Binder design against G/U mismatch-specific DNA glycosylase from Pseudomonadota

Target sequence: MNPLPDLLAPNLAVVFCGINPGLRAAEIGHHFAGRNNRFWTVLHRAGFTPTVFAPEDDARLLDHGCGLTTTVARASASAADLDAAEFRRDAPALIEKLEKYCPRFVAFLGRDAYRPFAPRHAAWGEQRERVGGAIAWLLPNPSGLNRMTLDDLVEAYAELHRAAL

Starting binder: ESYFRKLFKRLAEIFVEILEEKGEDYSMEELSEAYFEALEELEKEIEGDEELKEEFEDLLEFVQSNFDEEALFEELFKMYEEMQQ

Predicted starting complex, target first:
Amino acid sequence: MNPLPDLLAPNLAVVFCGINPGLRAAEIGHHFAGRNNRFWTVLHRAGFTPTVFAPEDDARLLDHGCGLTTTVARASASAADLDAAEFRRDAPALIEKLEKYCPRFVAFLGRDAYRPFAPRHAAWGEQRERVGGAIAWLLPNPSGLNRMTLDDLVEAYAELHRAAL
Amino acid sequence: ESYFRKLFKRLAEIFVEILEEKGEDYSMEELSEAYFEALEELEKEIEGDEELKEEFEDLLEFVQSNFDEEALFEELFKMYEEMQQ
């Protein structure tokens, strides 16, 4: 199994931050490769990319001023992780990455990714406090397990795209 | 036992019961439909309990960020089987 490399470069407009890759992404070493994950379609429709990227082309995101990072190597949680989930620890490695690469925005993909930095009930959108020097933005999770419609996801991501222009 | 585990157990029960009404062999589409139906049913069961509603929303966010979809459905079946023993 190949490690899932971060897609980072200095001074990106937006770095998207997720937690773990999923089974398919971990297998092939490319982000958001799960068959029901809507990330690439949402990014395109929100204006971040000129086409819907295939997961194998994920590194092209850097050419469009955006990056991706994940915080956990395991491909999926199991039932064993449920008891510990309520006591989720800080993400110091993320802070180091953000301070090093200095993106304008860090966009957290779902509330669980943002939990180390904020109150339990943080609203979608721009957050009051910066994270690692970047403007923090909370986005709905693009997972197929999320009940939110594709159109609603696109609108949330488009709001960030407009702010980052 | 954590709130997350209690809710996950109940979700597993509803999920499997919905699927058993549909037969034995399930496509990914059928599993996904049953999952969302189970979420709706669980949401109704806890509607009057604000603390459980908050834990449920946190569980959904955790699941969306931390579980592969196929792995989640397998874990729900596994949880149900363990509860029957």

All structures and binding outcomes here are computer predictions, not measurements.

1. The first candidate is Glu69Lys + Glu75His. Binder Glu69 rests on target Leu145, while Glu75 contacts target Ser78 and hydrogen-bonds to the Ala79 backbone. With both swaps installed, the binder is predicted to be equivalent, and the starting design remains the running best. Lys69 also reaches target Asn36 and Gly144, but His75 and parts of the first helix lose contact, so gains and losses may cancel.

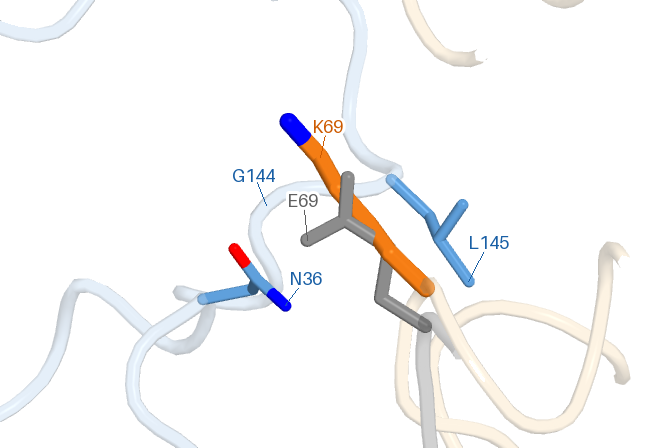
Glu69Lys beside target Asn36, Gly144 and Leu145, with the old side chain gray, the new one orange and target residues blue. Only one of the repeated predictions is pictured each time, with dashes for its possible hydrogen bonds; the text follows the consensus of the predictions, so the two can differ.

2. Phe62Met + Asn66Tyr replaces a ring lying against target Leu82 and Asp112, and a loop residue hydrogen-bonded to target Asn20, Arg74, Ala77 and Asp112. Predicted affinity is higher, making this the running best. The binder shifts: Met62 meets target Ala80, Tyr66 lies on target Ser78, and binder Tyr35, Phe56 and Asp58 gain contacts with target Leu145, Arg147 and His121, respectively. The new seating may outweigh the lost hydrogen bonds.

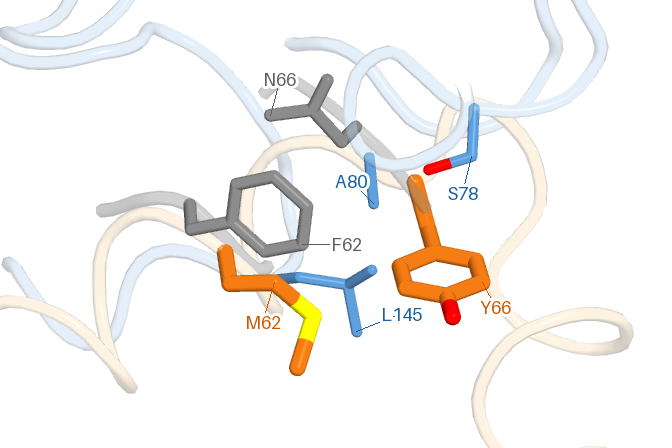
Phe62Met and Asn66Tyr with target Ser78, Ala80 and Leu145.

3. Next comes Phe36Leu + Ser65Phe + Tyr66Asn + Glu69Ile. On the target, the old residues touch Leu145 and Arg147 (Phe36), Ser78 through Ala80 (Ser65), Ser78 (Tyr66), and Asn36 and Leu145 (Glu69). The target is expected to find this a far looser partner. No reliable placement emerges. A bulky ring at position 65 could crowd the target loop, but no swap can be singled out.

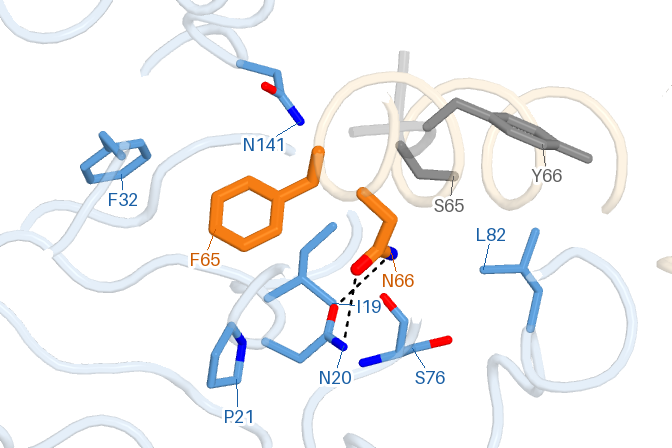
Ser65Phe and Tyr66Asn with target Ile19, Asn20, Pro21, Ser76, Leu82 and Asn141.

4. Phe36Tyr + Tyr66Asn alters the rings resting on target Leu145 and Arg147, and on target Ser78. The result is a far inferior binder in the prediction. In a shifted pose, Tyr36 hydrogen-bonds to the target Gly144 backbone, but Asn66 only grazes the target, and binder Phe56 leaves target Arg147. The ring at 66 may help hold the seating, although the added hydroxyl at 36 could also be responsible.

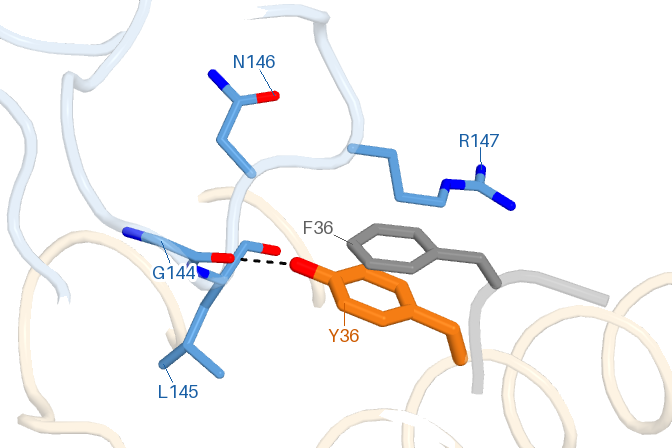
Phe36Tyr with target Gly144, Leu145, Asn146 and Arg147.

5. Glu43Met + Glu61Leu removes salt bridges to target Arg147 and Arg111, respectively. Computed affinity falls far below that of the running best. Met43 makes no lasting contact, Leu61 leans on target Arg111 and Asp112, and the binder moves, breaking the bridge from its Glu55 to target Arg120. Nonpolar side chains probably substitute poorly for acids facing these arginines.

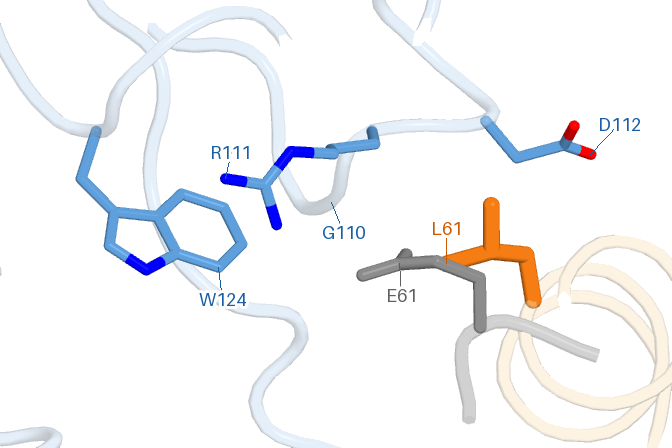
Glu61Leu with target Gly110, Arg111, Asp112 and Trp124.

6. The candidate is Phe36Asp + Asp58Ser + Gln64Asn + Leu72His. Binder Phe36 and Leu72 flank target Leu145, Asp58 pairs with target Arg120 and His121, and Gln64 touches target Asn141, Ser143 and Asn146. A much looser partner is predicted, with no dependable binding geometry. Losing nonpolar cover around target Leu145 along with a salt bridge is a plausible cause.

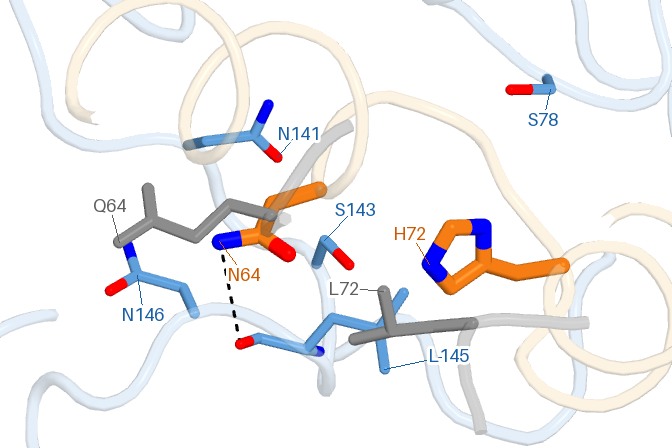
Gln64Asn and Leu72His with target Ser78, Asn141, Ser143, Leu145 and Asn146.

7. Ser65Gly + Leu72Val trims a serine hydrogen-bonded to target Ser78, Ala79 and Ala80, and a leucine resting on target Leu145. The modelled binder is inferior. Gly65 keeps the backbone bond to target Ala79, but Val72 scarcely reaches target Leu145, which also loses its contacts with binder Tyr35 and Phe73. The shorter valine may loosen this hydrophobic cluster.

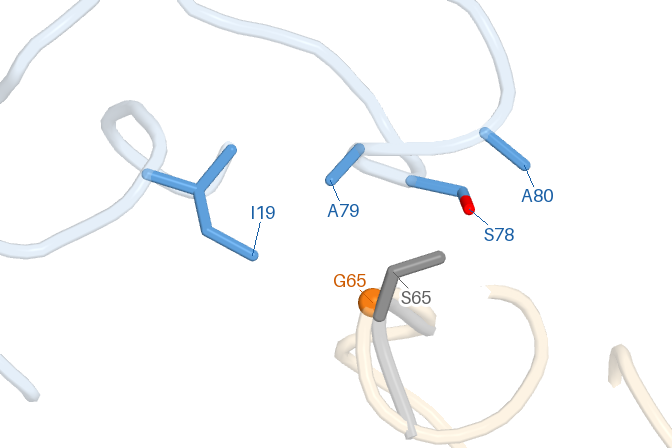
Ser65Gly with target Ile19, Ser78, Ala79 and Ala80.

8. In Glu57Thr + Phe67Thr, the old glutamate just brushes target His121, while the old ring spans target Asn20 to Gly22 and Ser76 to Ser78. Predicted affinity is similar, and neither swap is kept. Thr57 settles against target His121, and Thr67 covers less surface but hydrogen-bonds to the target Ala77 backbone. Polar bonding may compensate for the missing ring.

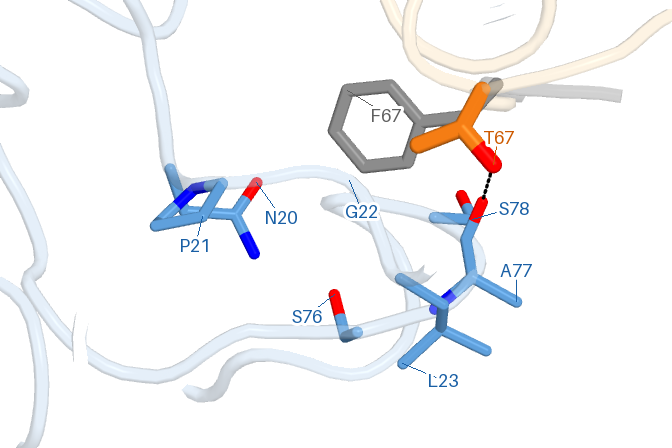
Phe67Thr with target Asn20 to Leu23 and Ser76 to Ser78.

9. Glu55Asn + Tyr66Asp changes a salt-bridge partner of target Arg120 and the ring on target Ser78. The target is expected to hold this partner far more loosely. Asn55 hardly meets Arg120, and although Asp66 touches target Ser78 and Ala79, binder Tyr35, Glu54 and Phe56 all lose contacts. Both the missing charge at 55 and the missing ring may contribute.

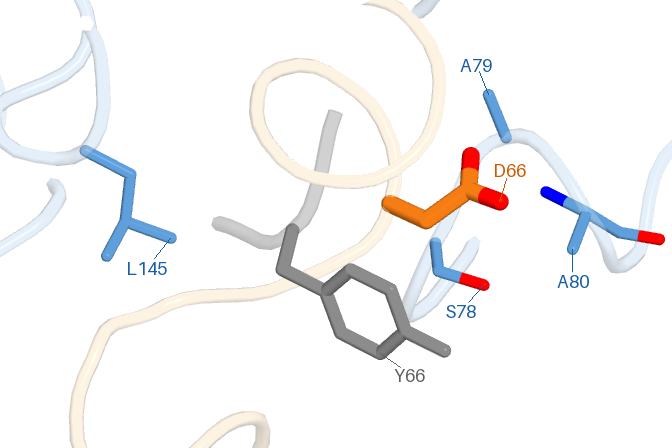
Tyr66Asp with target Ser78, Ala79, Ala80 and Leu145.

10. Tyr35Ser + Glu54Asp + Glu70Asp + Leu72Met follows. Binder Tyr35 and Leu72 contact target Leu145, the tyrosine also bonding to its backbone, while Glu54 and Glu70 bridge to target Arg120 and Arg35. The prediction is a greatly inferior binder. Asp70 and Met72 preserve their contacts, but Ser35 falls out of reach and Asp54 trades its salt bridge for backbone hydrogen bonding. These shortened side chains are the likelier causes.

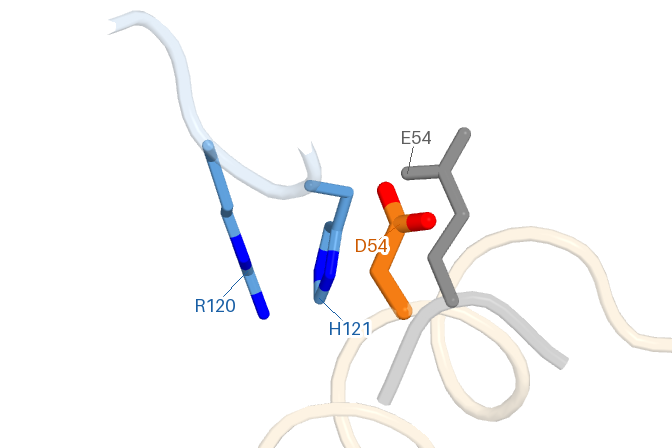
Glu54Asp with target Arg120 and His121.

11. Ser65Gly + Phe67His revisits the serine beside target Ser78 to Ala80 and the ring between the target's Asn20 and Ala77 loops. Computed affinity is higher, and this becomes the running best. Gly65 retains its backbone bond to target Ala79. His67 keeps most of the ring contacts and adds hydrogen bonds to target Asn20 and Ala77, so a polar ring appears to suit the site. Since Gly65 also occurs in candidate 7, its effect may depend on the accompanying swap.

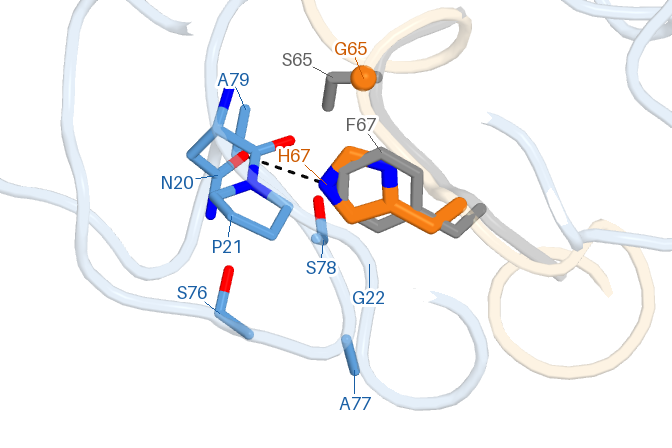
Ser65Gly and Phe67His with target Asn20 to Gly22 and Ser76 to Ala79.

12. Tyr26Trp + Met28Phe changes binder residues that have no persistent target contact. The target is predicted to find this an essentially unchanged partner, so the running best stands. Trp26 stays clear of the interface, Phe28 reaches target Asn36, and binder Glu70 bridges to target Arg35. These peripheral contacts seem to add little.

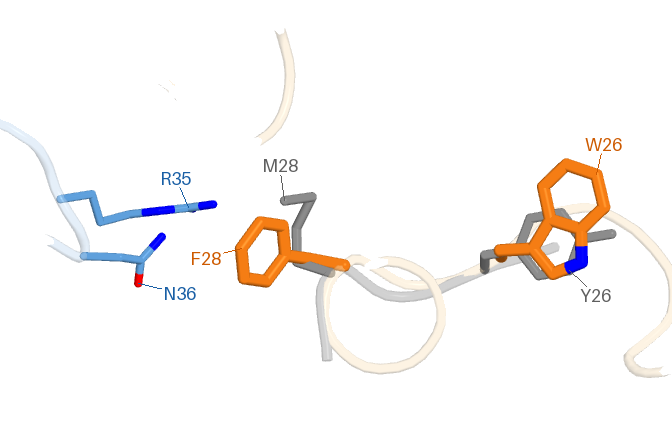
Tyr26Trp and Met28Phe with target Arg35 and Asn36.

13. The candidate is Arg5Glu + Met28Phe + Ser32Met + Glu61Asp. Of the old residues, only Glu61 steadily engages the target, through a salt bridge and hydrogen bond to Arg111. The binder is predicted to be superior, and all four swaps enter the running best. Glu5 stays away, Phe28 touches target Asn36, Met32 joins the cluster on target Leu145, and Asp61 touches target Arg111 without the bridge. Extra nonpolar cover from Met32 is a plausible benefit, though it is not tested alone.

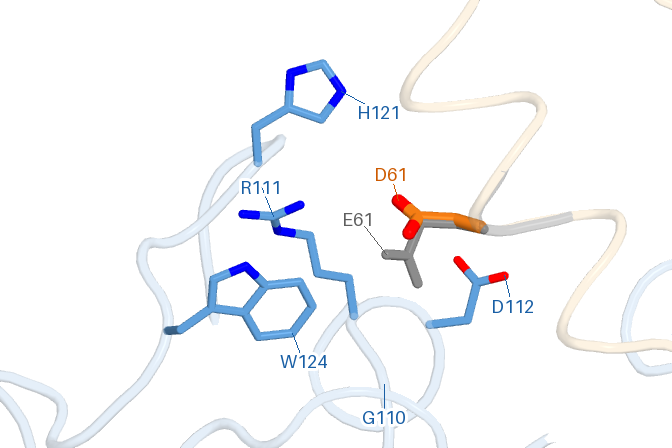
Glu61Asp with target Gly110, Arg111, Asp112, His121 and Trp124.

14. Tyr35Arg + Glu43Lys replaces the tyrosine bonded to the target Leu145 backbone and the acid paired with target Arg147. Predicted affinity is far lower. Binder Arg35 still touches Leu145 but loses the hydrogen bond, and Lys43 puts positive charge next to Arg147. Repulsion probably contributes, despite a new bridge from binder Glu40 to that arginine.

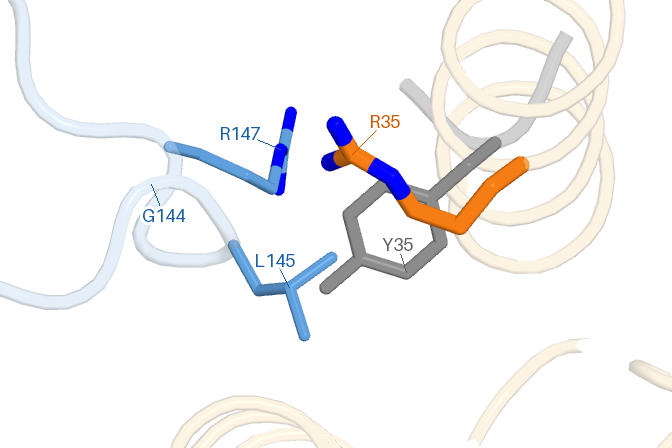
Tyr35Arg with target Gly144, Leu145 and Arg147.

15. Glu69Asn + Leu72Arg alters residues that both lie on target Leu145, with Glu69 also touching target Asn36. A far looser partner is expected. Both replacements still touch Leu145, but the Asn36 contact disappears and binder His67 loses its packing against target Asn20. These modest changes do not fully explain the drop; a charged arginine may fit the hydrophobic cluster poorly.

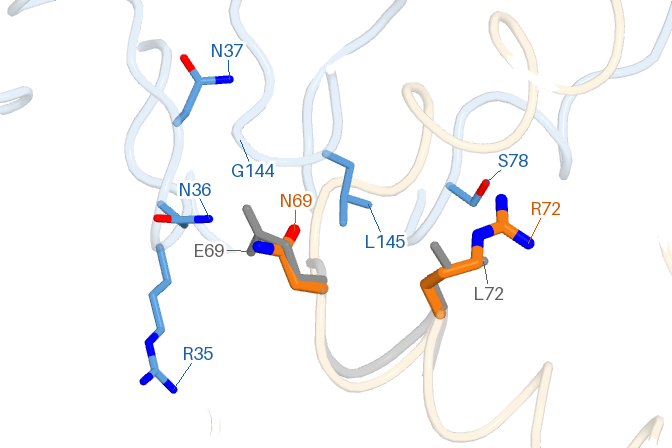
Glu69Asn and Leu72Arg with target Arg35, Asn36, Asn37, Ser78, Gly144 and Leu145.

The best design overall is candidate 13, which carries forward the swaps of candidates 2 and 11. It is predicted to bind far better than the start, with a confidently modelled interface.

Final binder: ESYFEKLFKRLAEIFVEILEEKGEDYSFEELMEAYFEALEELEKEIEGDEELKEEFEDLLDMVQGYHDEEALFEELFKMYEEMQQ

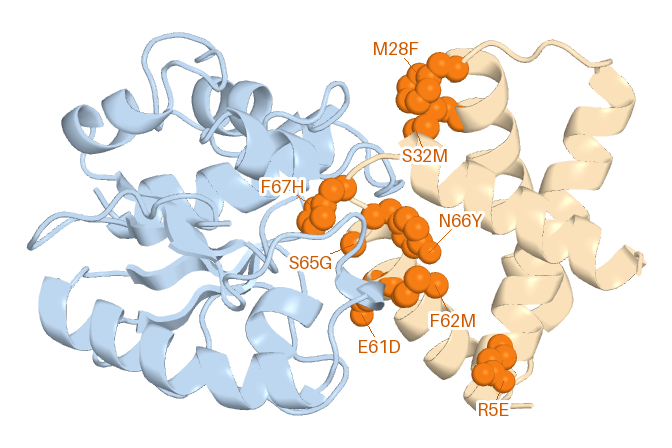
The final complex, with the target pale blue, the binder pale orange and side chains that differ from the start as orange spheres.

The predictions favor a largely hydrophobic cradle for target Leu145, built from binder Met32, Tyr35, Leu72 and Phe73, with Tyr35 also bonding to the target backbone and Phe36 and Phe56 lying on neighboring target Arg147. They favor acids facing target arginines: Glu43 at Arg147, Glu54, Glu55 and Asp58 at Arg120, and Glu70 at Arg35. The salt bridge to target Arg111 appears dispensable. Along the target's Asn20 and Ser78 loops, the preferred binder combination is Met62, a small residue at 65, tyrosine at 66 and a hydrogen-bonding ring at 67.

The predictions argue against positive charge at binder position 43, neutralizing the acids that bridge to target Arg120 and Arg147, and small polar residues at 66. They also disfavor candidates that replace binder Tyr35, Phe36 or Leu72. Because every candidate combines swaps, these preferences for individual positions remain inferences.